Researcher: A histidine on one of the target's strands sits amid the hydrophobic and acidic residues of this site. The target is an ASCH domain-containing protein from Alphaproteobacteria, possibly just one domain of it, and the binder is a 70-residue minibinder.

Target sequence: MVAYSFKSQFEEPIVAREKRQTVRGFRKRHAYPGEPIQLYVGMRTRKCRKILTPDPICVDLRHVLISFDPTSINIIAAIEVDGRALGFSETHEFALRDGFGPNDPEAVRRMGQFWLKNHGSETFAGVVIRWKDV

Starting binder: SPDEAALRAFAAKVKRANLSINEAIRASWRFLLRNGFRILALEEGPDRLTFEVRSPSGKRYRLRVRVRRR

Predicted structure:
Amino acid sequence: MVAYSFKSQFEEPIVAREKRQTVRGFRKRHAYPGEPIQLYVGMRTRKCRKILTPDPICVDLRHVLISFDPTSINIIAAIEVDGRALGFSETHEFALRDGFGPNDPEAVRRMGQFWLKNHGSETFAGVVIRWKDV
Amino acid sequence: SPDEAALRAFAAKVKRANLSINEAIRASWRFLLRNGFRILALEEGPDRLTFEVRSPSGKRYRLRVRVRRR
């Protein structure tokens, strides 16, 4: 059983089914398509709580590379999924699925700001995990 | 093995190209995925990258590529 922890700001978007994916670094085990995943706020704290019940199902696990230019308008220079660079609108939809919408034309910039604050501007290499309701 | 030979040839190509760390990450990422490898881990060092990968046949390999010092 694979679990992912989220900052509290993402709980509401996840409940609303606006956030349907997460980008993570490499670890021993990620969820594979068909496996249930557990989504928590504050995992490994006394305030830990599950976000969705029943556990959603992983539908996608892809390699992702995110490049940054902190001086650009969108901060994110490129997103590559499974070795293919995303176009402009695909990058926007990626940000929306990652919980930086809804209805925000600056979703990519908001995702970039979040990444700079939390991870810095070095190229990020990892995976994206997408889920759906049971 | 053909997979090991392909990885060695790629590493030699990157070494000759004297790539920055970001250029090397992108080149290695594209090479590995286009050739059917799954990337399991990436360790960044001051003068090299180490990828842990699984080949299409299921075997694990380490790909080490040199990068231009930061």

How do they meet?

Modeller: The structures are models, so every effect on binding is predicted rather than measured. That histidine is target H63. Binder I39, on strand 1, makes a backbone hydrogen bond to it and packs against it and target F26. From binder helix 2, I25, W29 and L33 lie across the surface around target H63 and L65. Binder R26 and R30 form salt bridges with target E80, N22 hydrogen bonds to target T123, and E44 sits near the like charge of target E122.

Researcher: Each candidate is compared with its parent, the best design so far. What does I39K do?

Modeller: Predicted binding is sharply reduced, and the parent stays. The isoleucine rests against target F26 and H63, whereas lysine leaves the binder without a reliable placement. Lysine could still offer the backbone hydrogen bond, so the likely trouble is a flexible, charged side chain where a compact hydrophobic one fits.

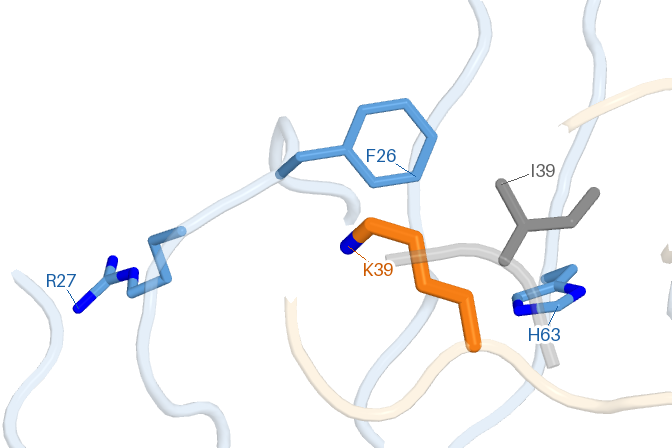
Binder mutation I39K beside target F26, R27 and H63, with the old side chain gray, the new one orange and target residues blue. Here and below, any dashes link polar atoms that lie close in one sampled model; the text goes by what most predictions agree on, which may be fewer bonds.

Researcher: And I21K, on helix 2?

Modeller: It improves predicted binding and becomes the parent. The isoleucine has no lasting contact with the target, while lysine forms a salt bridge with target E122. Its positive charge may also offset the repulsion between that glutamate and binder E44.

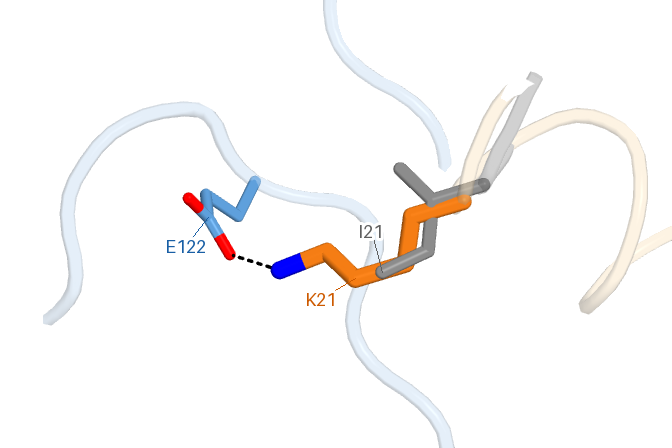
Binder mutation I21K with target E122.

Researcher: What about L33Y, farther along that helix?

Modeller: Predicted binding is greatly reduced, so the mutation is dropped. Leucine nestles against target H63, D82 and G83, but with tyrosine the model cannot settle on a binding arrangement. A broad, rigid ring probably fits this spot poorly.

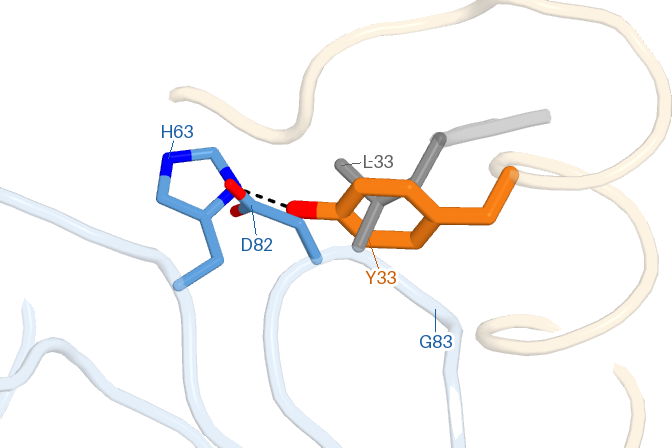
Binder mutation L33Y with target H63, D82 and G83.

Researcher: How does K21T fare?

Modeller: With threonine, predicted binding is reduced, and the lysine stays. The parent's salt bridge to target E122 needs a charge that threonine lacks, and the candidate's placement becomes uncertain. That suggests the benefit of K21 comes from more than making this position polar.

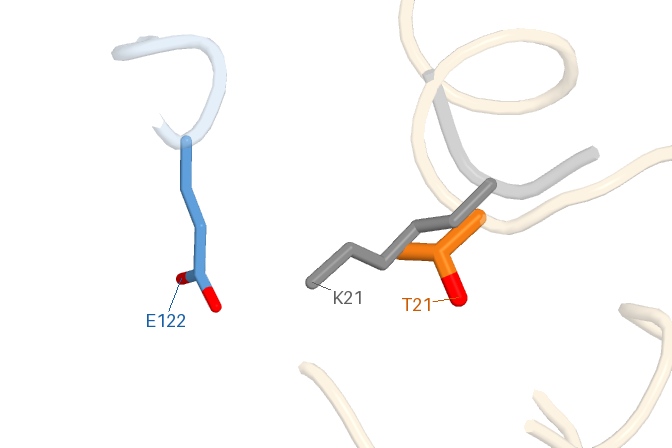
Binder mutation K21T with target E122.

Researcher: What happens next door with N22D?

Modeller: Predicted binding is essentially unchanged, and N22 is kept. Asparagine and aspartate both hydrogen bond to target T123. They are similar in size and both can accept a hydrogen bond, which may be all this contact requires.

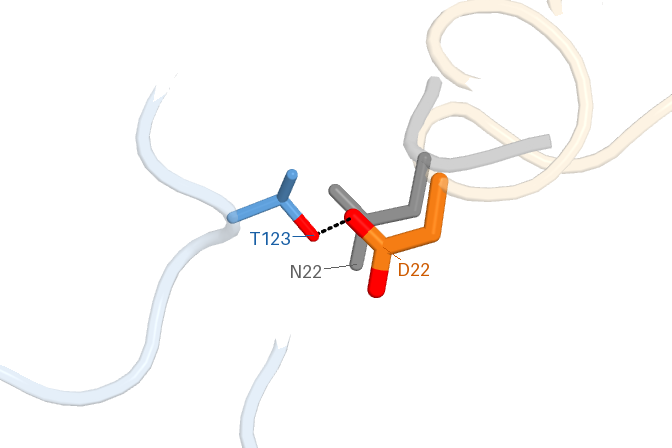
Binder mutation N22D with target T123.

Researcher: And L40Y, on strand 1?

Modeller: This candidate has improved predicted binding and takes over as parent. Leucine and tyrosine each only graze target F26, so the direct contact does not explain it. Elsewhere, binder N22 gains packing against target T123, and binder R38 gains a hydrogen bond to target H63 and a salt bridge with target D82. The tyrosine may subtly alter how the binder sits.

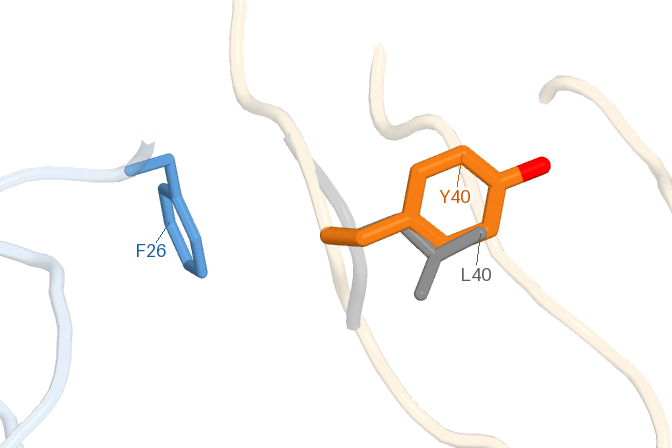
Binder mutation L40Y with target F26.

Researcher: What does K21E do?

Modeller: It reduces predicted binding heavily and is set aside. The salt bridge to target E122 disappears, and the glutamate finds no consistent partner. Binder N22 also loses its packing on target T123, and R38 its salt bridge with target D82. Another negative charge near target E122 plausibly repels that loop.

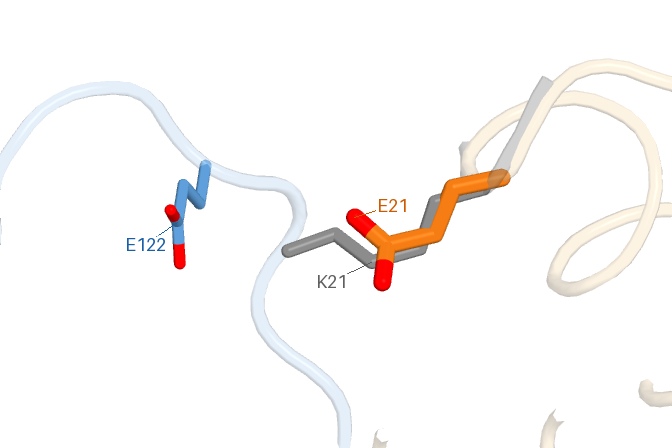
Binder mutation K21E with target E122.

Researcher: How about W29F, in the middle of helix 2?

Modeller: Predicted binding stays about the same, so the parent keeps its tryptophan. Phenylalanine preserves the packing on target F26, H63, V64, L65 and A125, giving up only G126. In this parent, the smaller aromatic ring seems to cover the patch adequately.

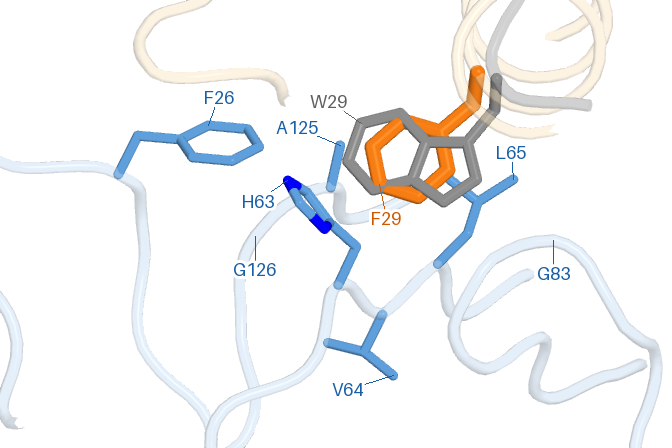
Binder mutation W29F with target F26, H63, V64, L65, G83, A125 and G126.

Researcher: And L33M?

Modeller: Methionine improves predicted binding and is carried forward. It touches target H63, D82 and G83, just as leucine does, but its neighbours rearrange. Binder W29 gains packing on target E80 and V81 while leaving F26 and A125. Binder R26 gains a hydrogen bond to target T123, and binder R38 loses its own to H63. A slim, flexible side chain may let the helix settle in a way that branched leucine or bulky tyrosine does not.

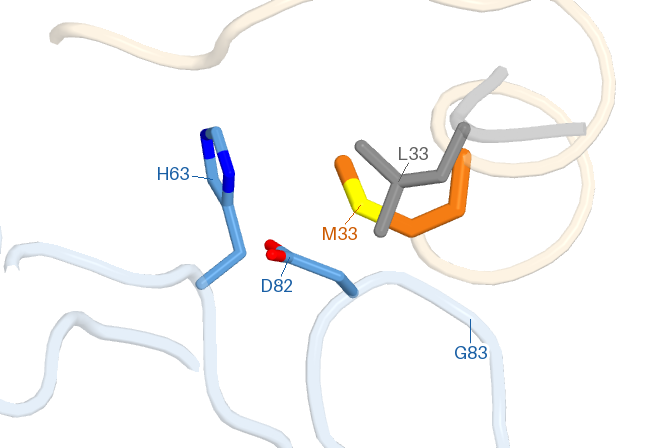
Binder mutation L33M with target H63, D82 and G83.

Researcher: What comes of W29S?

Modeller: Predicted binding is much reduced, and the tryptophan remains. Its ring system spans target H63 to L65 and E80 to G83, whereas serine only brushes target H63, L65 and A125. A small polar group presumably leaves much of that surface uncovered.

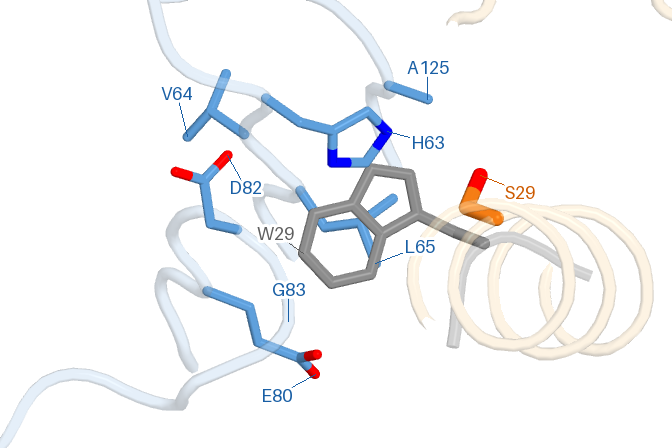
Binder mutation W29S with target H63, V64, L65, E80, D82, G83 and A125.

Researcher: What about A41P, on strand 1?

Modeller: Proline leaves predicted binding severely reduced and is not kept. The alanine makes only a glancing contact with target F26, yet the candidate has no dependable docking position. Proline lacks a backbone amide hydrogen and restricts the chain's angles, so it may distort the strand that presents binder I39.

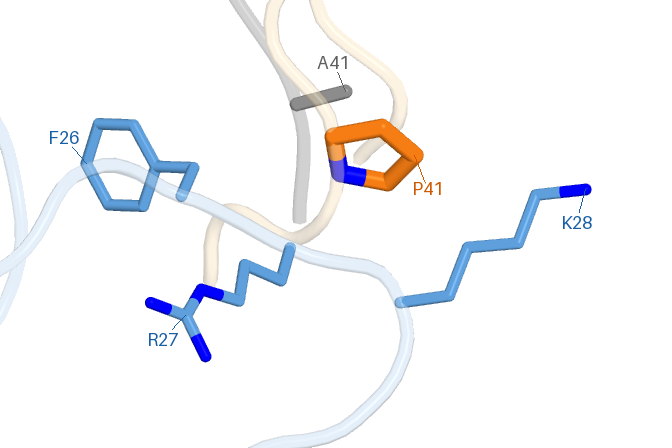
Binder mutation A41P with target F26, R27 and K28.

Researcher: And F51W, on strand 2?

Modeller: Predicted binding is improved, making this the new parent. Phenylalanine makes no steady contact with the target, but the larger tryptophan reaches target A125. It may be covering surface that binder W29 left when methionine arrived at position 33.

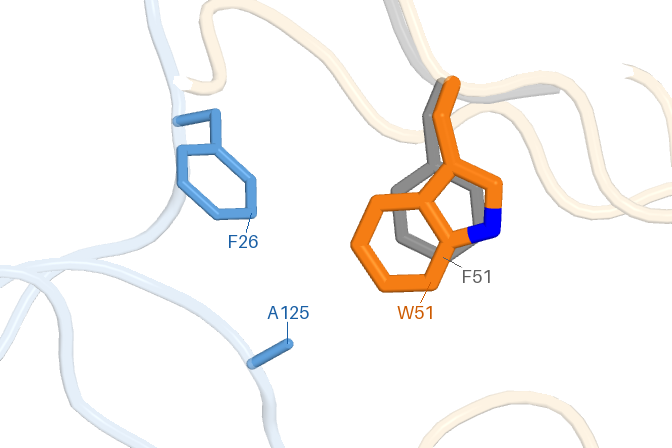
Binder mutation F51W with target F26 and A125.

Researcher: With W51 present, what does W29S do?

Modeller: Again, predicted binding is drastically reduced, and the parent stands. Serine trades the tryptophan's broad packing for a hydrogen bond to target H63. Binder R26 also stops packing on target T123, while binder R38 loses its packing on H63 and I39 its backbone hydrogen bond there. Evidently neither W51 nor the new bond replaces the large ring.

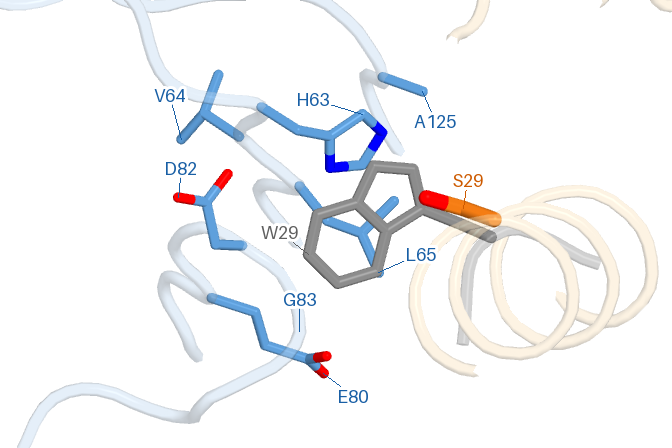
Binder mutation W29S with target H63, V64, L65, E80, D82, G83 and A125.

Researcher: What if M33L restores the starting residue?

Modeller: The reversal reduces predicted binding, so methionine stays. Both side chains lie against target H63, D82 and G83, but with leucine, binder R26 loses its hydrogen bond and packing with target T123. That hydrogen bond comes and goes with methionine, supporting the idea that position 33 influences how the helix sits.

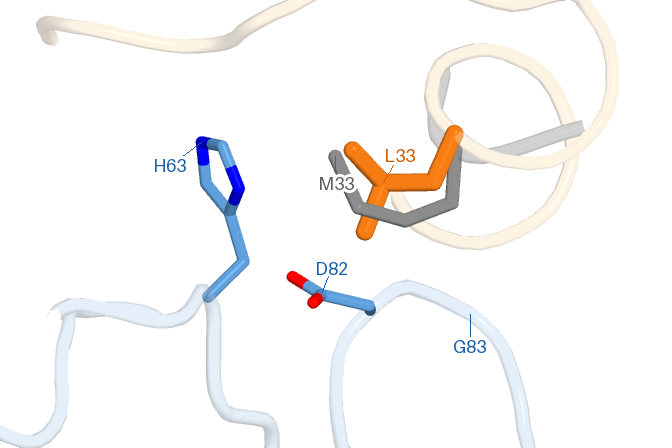
Binder mutation M33L with target H63, D82 and G83.

Researcher: How does R54E, on strand 2, turn out?

Modeller: Predicted binding is about unchanged, and the arginine is retained. Neither side chain engages the target consistently, which probably explains why reversing the charge matters so little here.

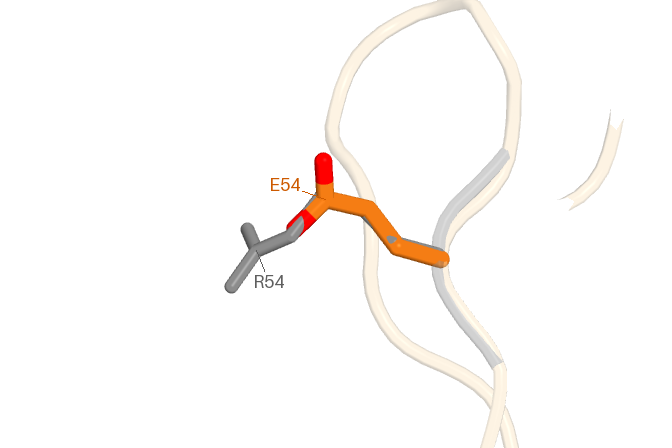
Binder mutation R54E, with no target residue close enough to draw.

Researcher: And R16A, on helix 1?

Modeller: It leaves predicted binding much as it is, and the parent is kept. Neither arginine nor alanine holds a contact with the target, so the interface appears not to need this side chain.

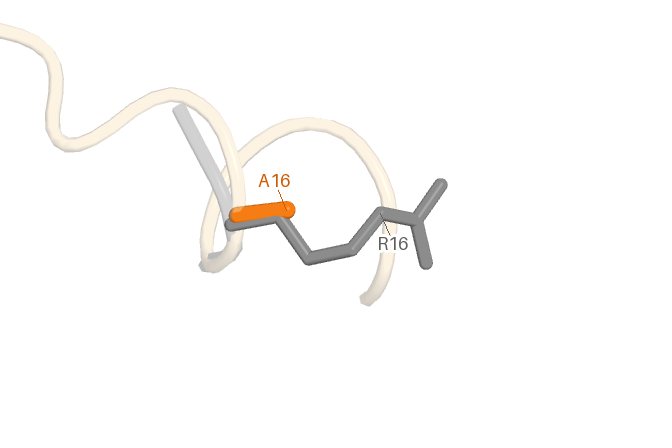
Binder mutation R16A, with no target residue close enough to draw.

Researcher: Which design comes out best overall?

Modeller: The one carrying I21K, L33M, L40Y and F51W. Its predicted binding is greatly improved over the start, and its interface is modelled with confidence.

Final binder: SPDEAALRAFAAKVKRANLSKNEAIRASWRFLMRNGFRIYALEEGPDRLTWEVRSPSGKRYRLRVRVRRR

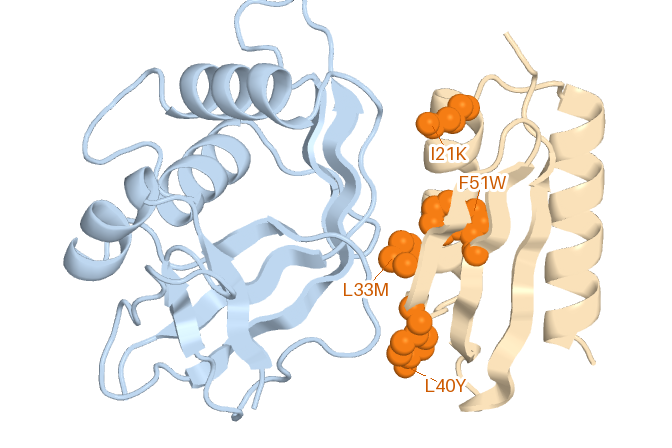
The whole final complex, with the target pale blue, the binder pale orange and side chains that differ from the start as orange spheres.

Researcher: So what does this target want from a binder?

Modeller: The predictions favor a hydrophobic centre around target H63. That means an aromatic residue at binder position 29, where phenylalanine matches tryptophan in the parent tested, flexible methionine at 33, and isoleucine at 39 with its backbone hydrogen bond. Tryptophan at 51 extends the packing to target A125, and tyrosine at 40 seems to help indirectly.

Around that centre, they favor lysine at binder 21 facing target E122 and accept asparagine or aspartate at 22 for target T123. In the final model, binder R30 pairs with target E80, while I25 and R26 rest on T123, though no candidate tests those positions. The predictions argue against threonine or glutamate at binder 21, serine at 29, tyrosine at 33, lysine at 39 and proline at 41.